Student: The target is a type II toxin-antitoxin system YafQ family toxin from bacteria: MLKPEFTGQFKKDYKRAVKRGCKPEKLEEVITLLCEEKPLPEKFRDHQLQNSRNYKGMRECHIEPDWLLIYRIEAERLVLELIRTGTHSDLF

The starting nanobody, numbered sequentially along its chain, is: QVKLEESGGGSVQTGGSLRLTCAASGRTSLLQESGWFRQAPGKEREFVSGIILASGSSGYADSVKGRFTISRDNAKNTVDLQMNSLKPEDTAIYYCAATAVGLGDFREQYFAYWGQGTQVTVSS

The predicted pose of the binder on its target:
């Protein structure tokens, strides 16, 4: 089971998302699946960010159609690193 | 995911004490913060106390400082609220809350998991 780590920027992003009406339980569902290393259901559109300068080597999924999560798995440390969350315009 | 169940509520006279317990079950290893909130009739739900589960660092609303103590037992997956010197204004439904995202400010909107509440009634 991976251990989640939250960046300072992620925490700021999360506060912003919740203030806009995003529900914490939806994010925590996805974090739980990722920590258990289970494949995300197709609705979360999980994929690698290959052409991003800011997020090279990281992954993106959609908690909701307009609510993104950017993350990275550090397999040697068994860590799920939560990098950013928010709308597409917030993150790109 | 995570289920929270409160216990220990009841009726006491002014000056009395009660101890509330929040038992967490399910995927509790991801939880980082827990807290107690309360809602009196006709009022909005308010923060009472919160705790960072790893460190035990805690916070309190001004109205309960010195009278209430929050504690946790990570081995039992419980968080307790010891309530002393109770007053009629402490009468409310008390809710346990928890989250896997630790922000440290214990604001209600950041908690993902909630219990169903336990009634505390303090009579004159």
């Amino acid at each position: 089971m991976l251990k989640p780590e939250f960046t300072g920027q992620f925490k700021k992003d999360y506060k912003r998302a919740v203030k806009r009406g995003c529900k914490p339980e939806k994010l925590e569902e996805v974090i739980t699946l990722l920590c258990e290393e289970k494949p995300l259901p197709e609705k979360f559109r999980d994929h690698q960010l290959q052409n991003s300068r800011n997020y090279k080597g990281m992954r993106e999924c959609h908690i909701e159609p307009d609510w993104l999560l950017i993350y990275r798995i550090e397999a040697e440390r068994l860590v799920l690193e939560l990098i950013r969350t928010g709308t597409h315009s917030d993150l790109f | 995911q995570v289920k929270l169940e409160e216990s220990g509520g009841g009726s006491v006279q002014t000056g009395g004490s009660l101890r509330l317990t929040c038992a967490a079950s399910g995927r509790t290893s991801l939880l980082q913060e827990s807290g107690w909130f309360r809602q009196a009739p006709g009022k909005e739900r308010e923060f009472v106390s919160g705790i960072i589960l790893a460190s035990g660092s805690s916070g309190y609303a001004d109205s309960v400082k010195g009278r209430f103590t929050i504690s946790r037992d990570n081995a039992k997956n419980t968080v307790d609220l010891q309530m002393n010197s109770l007053k009629p204004e402490d009468t409310a439904i008390y809710y346990c809350a928890a989250t896997a995202v630790g922000l440290g400010d214990f604001r209600e909107q950041y908690f993902a998991y909630w219990g169903q509440g336990t009634q505390v009634t303090v009579s004159s």

Tutor: Every structure and binding outcome here is a computer prediction, not a measurement.

Student: If the nanobody acquires p.Gly104Thr, which way does binding move?

Tutor: Probably nowhere. Neither glycine nor threonine at this CDR3 position makes steady contact with the target, so the starting design remains our template.

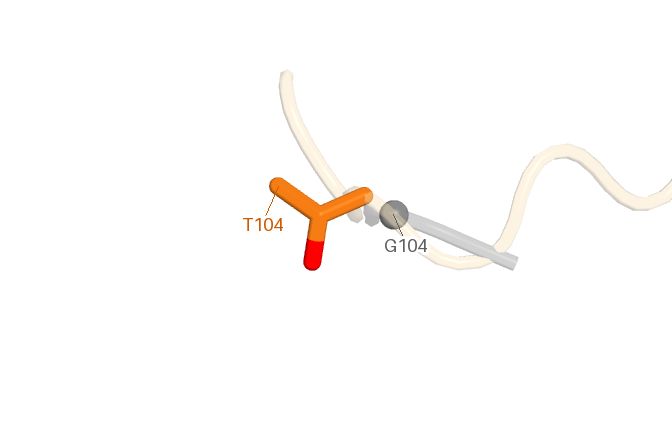
The p.Gly104Thr site, with old side chains gray, new ones orange and target residues blue, though none is close enough to appear here. These views use one predicted model apiece and draw its polar contacts as dashes; the text counts only contacts that most of the models share.

Student: What is the expected effect of p.Leu103Phe/p.Tyr110Leu?

Tutor: Essentially none is expected. In CDR3, Phe103 covers the target's Lys11, Tyr14 and Lys15 just as leucine does. Leu110 keeps target Val18 and trades Lys15 for Tyr14. Both positions seem to accept other bulky hydrophobic residues.

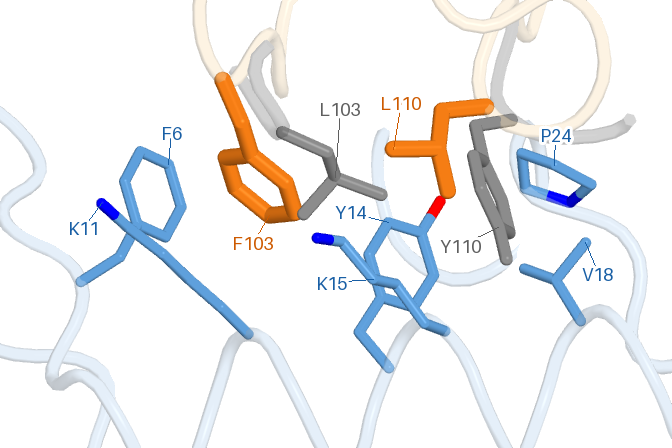
Mutations p.Leu103Phe/p.Tyr110Leu beside target Lys11, Tyr14, Lys15 and Val18.

Student: Is p.Asp105Gln/p.Ala112Lys worth pursuing?

Tutor: No, it is predicted to bind far worse, and no reliable pose emerges. In the template's CDR3, Asp105 forms a salt bridge with target Lys15, and Ala112 nestles against target Pro24, Glu25 and Glu28. Losing the charge pair or crowding the alanine's site could be responsible.

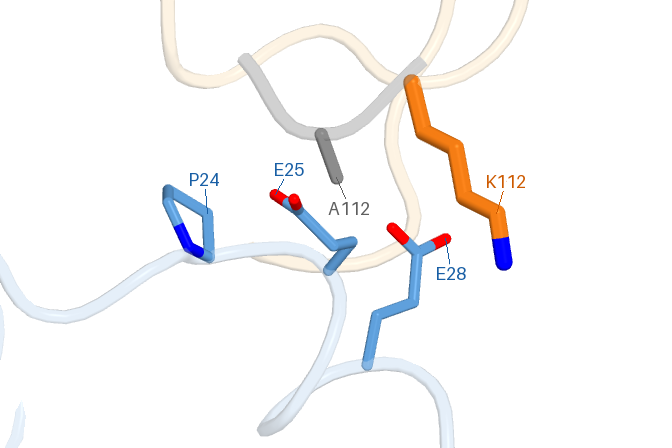
The p.Ala112Lys site with target Pro24, Glu25 and Glu28.

Student: Where would p.Tyr110Leu/p.Tyr113Leu take binding?

Tutor: Most likely it stays flat. Leu110 again rests on the target's Tyr14 and Val18. Leu113 gives up the tyrosine's packing and hydrogen bond with target Glu28, so those appear dispensable here.

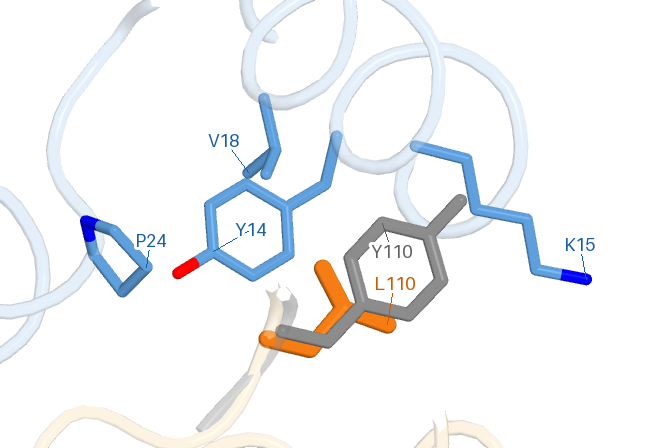
Mutation p.Tyr110Leu near target Tyr14, Lys15, Val18 and Pro24.

Student: What should I expect from p.Gln32Trp/p.Ala100Gly?

Tutor: Weaker predicted binding. In CDR1, Gln32 lies against target Phe6, whereas tryptophan finds no lasting contact. In CDR3, Gly100 keeps the backbone hydrogen bond to target Glu28 but loses alanine's packing there. Either loss may matter, and new backbone hydrogen bonds nearby apparently fail to compensate.

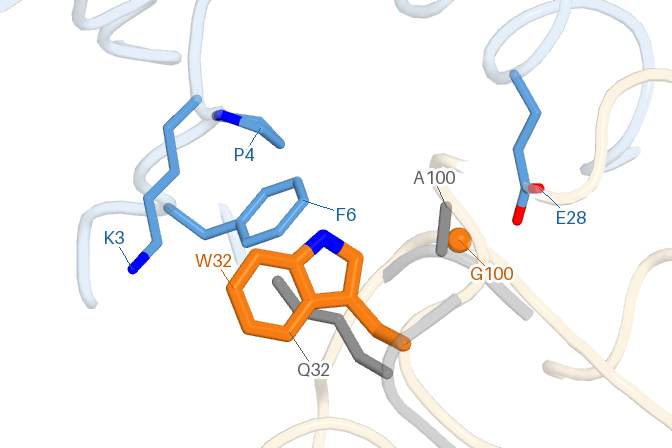
Mutations p.Gln32Trp/p.Ala100Gly with target Lys3, Pro4, Phe6 and Glu28.

Student: Does p.Ile52Asn/p.Gln109Arg merit pursuing?

Tutor: Yes, it is predicted to bind better and becomes the template. In CDR3, Arg109 keeps glutamine's contact with target Val18 and also reaches Lys19. Position 52, in CDR2, has no steady target contact either way. Arginine's longer reach is a plausible cause, but the mutations come together, so neither can take the credit.

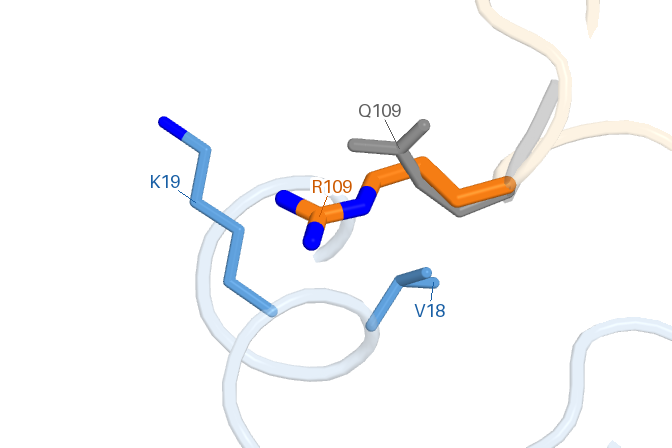
Mutation p.Gln109Arg beside target Val18 and Lys19.

Student: Suppose the template gains p.Gly102Pro. Which way does binding go?

Tutor: Upward, most likely, and we carry it forward. The CDR3 glycine only grazes target Lys11. Proline forms a backbone hydrogen bond to that residue and sets its ring against target Phe6. It probably helps by covering an aromatic surface, and perhaps by stiffening the loop.

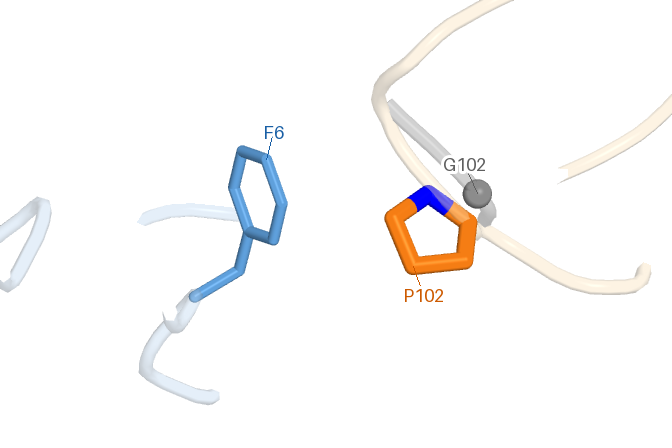
Mutation p.Gly102Pro next to target Phe6.

Student: Briefly, what is the expected effect of p.Leu103Gly?

Tutor: It is expected to diminish binding sharply, so leucine stays. Its packing on the target's Lys11, Tyr14 and Lys15 gives way to a backbone hydrogen bond with Lys15, and binder Pro102 loses its bond to Lys11. Since phenylalanine is tolerated, this position seems to need nonpolar bulk against the tyrosine ring and the lysines' hydrocarbon stems.

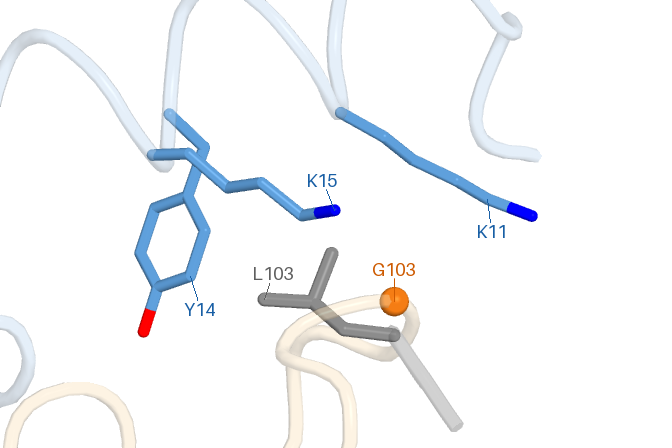
Mutation p.Leu103Gly facing target Lys11, Tyr14 and Lys15.

Student: Is p.Ala100Lys/p.Val101Ile worth taking further?

Tutor: Yes, predicted binding improves, making this the new template. Lys100 retains alanine's packing and backbone hydrogen bond with target Glu28 and adds a hydrogen bond to target Thr32. Next door, valine touches the target's Phe6 and Tyr14, while isoleucine also reaches Leu27, Glu28 and Ile31. Better filling of this largely hydrophobic patch and the new polar contact may both contribute.

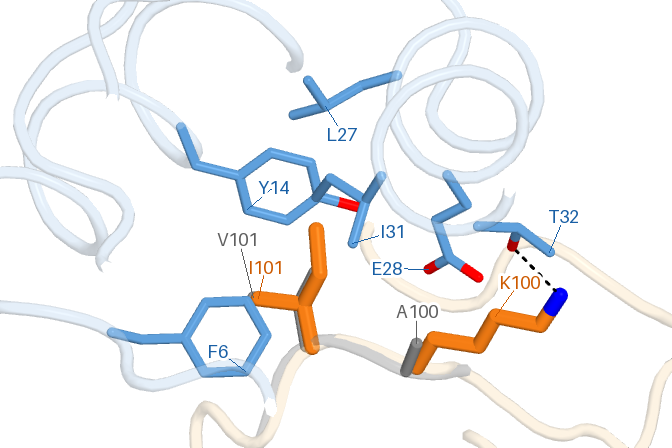
Mutations p.Ala100Lys/p.Val101Ile among target Phe6, Tyr14, Leu27, Glu28, Ile31 and Thr32.

Student: With p.Tyr110His, where does binding head?

Tutor: Probably nowhere, so the template stands. Histidine stops packing against target Tyr14 but keeps the backbone hydrogen bond to it, and still lies on target Lys15 and Val18. Binder Asp105 also loses its salt bridge with Lys15, suggesting that pair is not essential here.

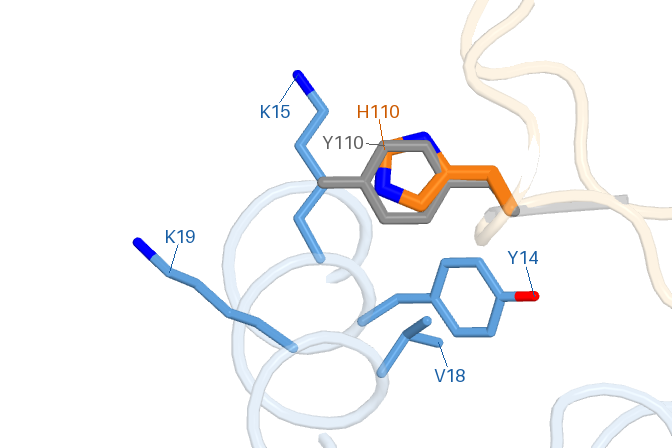
Mutation p.Tyr110His with target Tyr14, Lys15, Val18 and Lys19.

Student: What effect is expected from p.Ile101Lys?

Tutor: A large drop in predicted binding, with no dependable pose. Isoleucine sits among the target's Phe6, Tyr14, Leu27 and Ile31. Lysine would presumably bury a charge in these oily surroundings, a cost that nearby target Glu28 seems unable to offset.

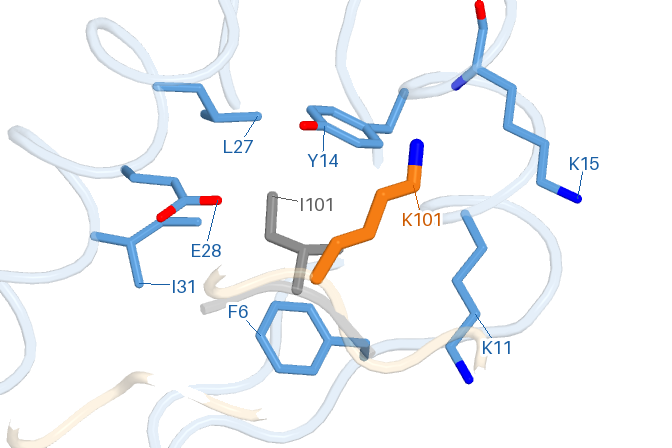
Mutation p.Ile101Lys, overlaid on the template's pose, amid target Phe6, Tyr14, Leu27, Glu28 and Ile31.

Student: Should I pursue p.Asn52Asp/p.Thr99Gly?

Tutor: Not for binding, which is predicted to stay about the same. Position 52 still has no steady target contact. At the start of CDR3, glycine drops threonine's hydrogen bond to target Glu28 and merely brushes it, so that bond looks expendable.

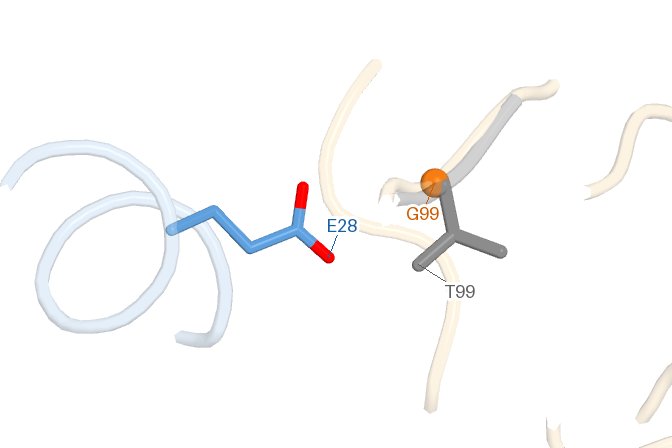
The p.Thr99Gly site beside target Glu28.

Student: If the template takes on p.Ser29Ile/p.Tyr110Glu, how does binding shift?

Tutor: Downward, most likely. In CDR1, Ile29 rests on target Met1, which serine scarcely reaches. Glu110 keeps the backbone hydrogen bond to target Tyr14 but loses the packing on Tyr14, Lys15 and Val18. Leucine and histidine both preserve some of that packing, so I suspect its loss, though Ile29 cannot be excluded.

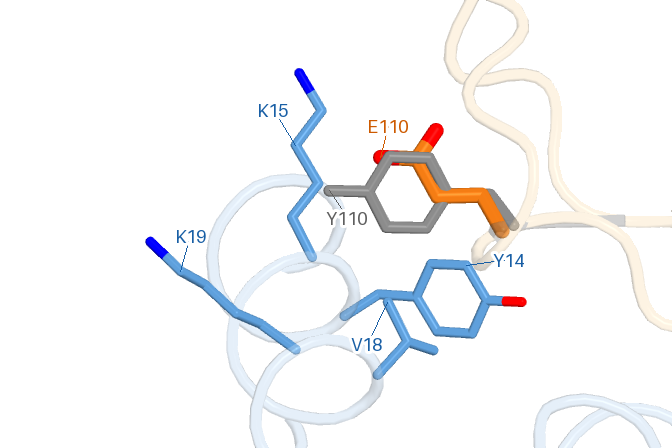
Mutation p.Tyr110Glu near target Tyr14, Lys15, Val18 and Lys19.

Student: In short, what do you expect of p.Ala112Arg?

Tutor: It is expected to weaken binding. Arginine gains a salt bridge with target Glu28 and still touches Glu25, but leaves Pro24. Meanwhile, binder Thr99 and Lys100 lose their hydrogen bonds to Glu28. A long side chain here probably disturbs the loop's seating, which would also fit the variant carrying Lys112.

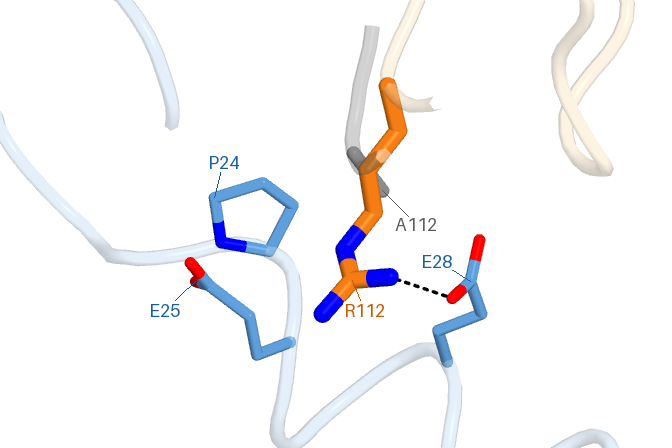
Mutation p.Ala112Arg against target Pro24, Glu25 and Glu28.

Student: Is there reason to pursue p.Arg27Ser/p.Leu30Ile?

Tutor: Not for binding; the prediction is about level. In CDR1, Ser27 gives up arginine's salt bridge with target Glu36 but also removes a positive charge near target Lys38, and these effects may cancel. Ile30 keeps leucine's contacts with the target's Pro4, Thr32 and Cys35, losing Met1.

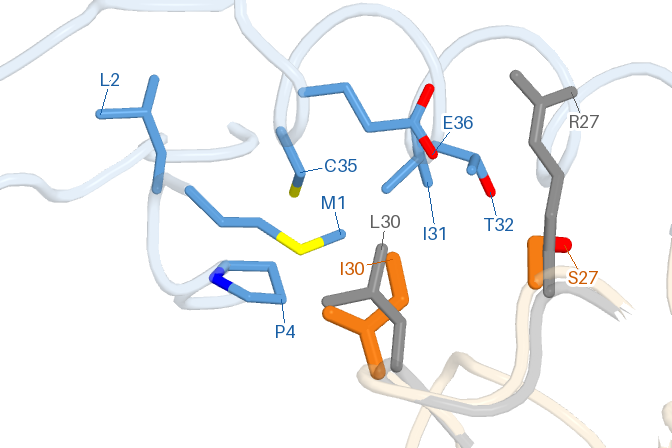
Mutations p.Arg27Ser/p.Leu30Ile near target Met1, Pro4, Thr32, Cys35 and Glu36.

Student: Which direction does binding take with p.Thr99Asn/p.Pro102Trp?

Tutor: Most likely downward. Asn99 lacks threonine's hydrogen bond to target Glu28. Trp102 keeps the backbone bond to target Lys11 but, despite its size, loses the packing on target Phe6. Because Gly99 is tolerated without the Glu28 bond, replacing proline is the likelier cause, though this variant cannot separate them.

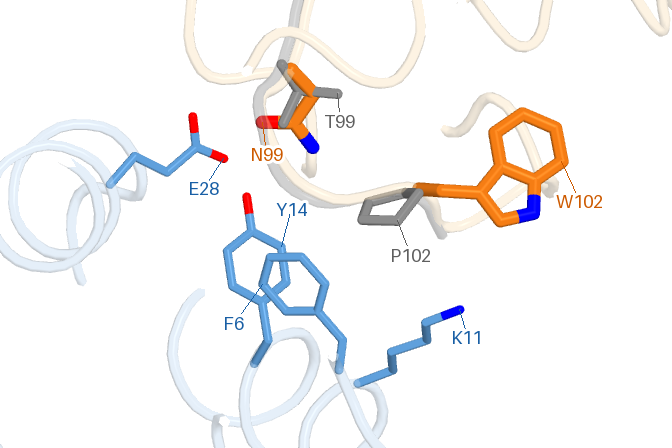
Mutations p.Thr99Asn/p.Pro102Trp with target Phe6, Lys11, Tyr14 and Glu28.

Student: Which design comes out best overall?

Tutor: The template carrying p.Ile52Asn/p.Ala100Lys/p.Val101Ile/p.Gly102Pro/p.Gln109Arg. It has a confidently modelled interface and is predicted to bind far better than the starting nanobody: QVKLEESGGGSVQTGGSLRLTCAASGRTSLLQESGWFRQAPGKEREFVSGINLASGSSGYADSVKGRFTISRDNAKNTVDLQMNSLKPEDTAIYYCAATKIPLGDFRERYFAYWGQGTQVTVSS

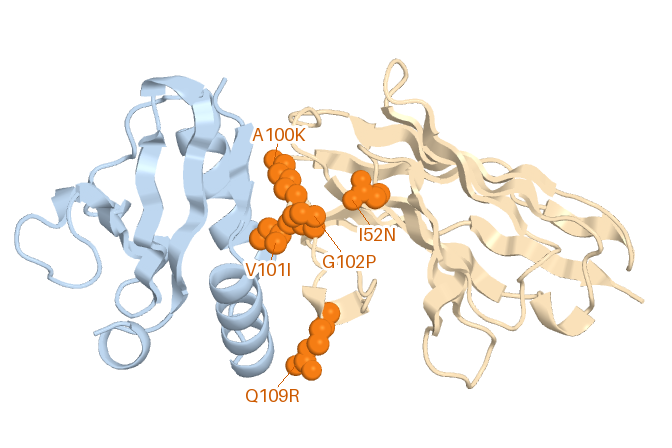
The final complex, with the target pale blue, the binder pale orange and side chains that differ from the start as orange spheres.

Student: What does this target want from a binder?

Tutor: The predictions favor a closely fitting, hydrophobic CDR3 core. That means isoleucine at binder position 101 among target Phe6, Tyr14, Leu27 and Ile31, proline at 102 against Phe6, and leucine or phenylalanine at 103 across Lys11, Tyr14 and Lys15.

Around that core, they favor a side chain at 110 that packs on target Val18, and a small residue such as alanine at 112. Lys100, reaching target Thr32, and Arg109, reaching target Lys19, belong to improved variants, though neither is isolated. In CDR1, leucine or isoleucine at 30 covers target Pro4, Thr32 and Cys35.

The predictions argue against lysine at 101, glycine at 103 and long basic residues at 112, and less certainly against tryptophan at 102 and glutamate at 110. Individual salt bridges and side-chain hydrogen bonds often look expendable, so preserve the nonpolar fit first.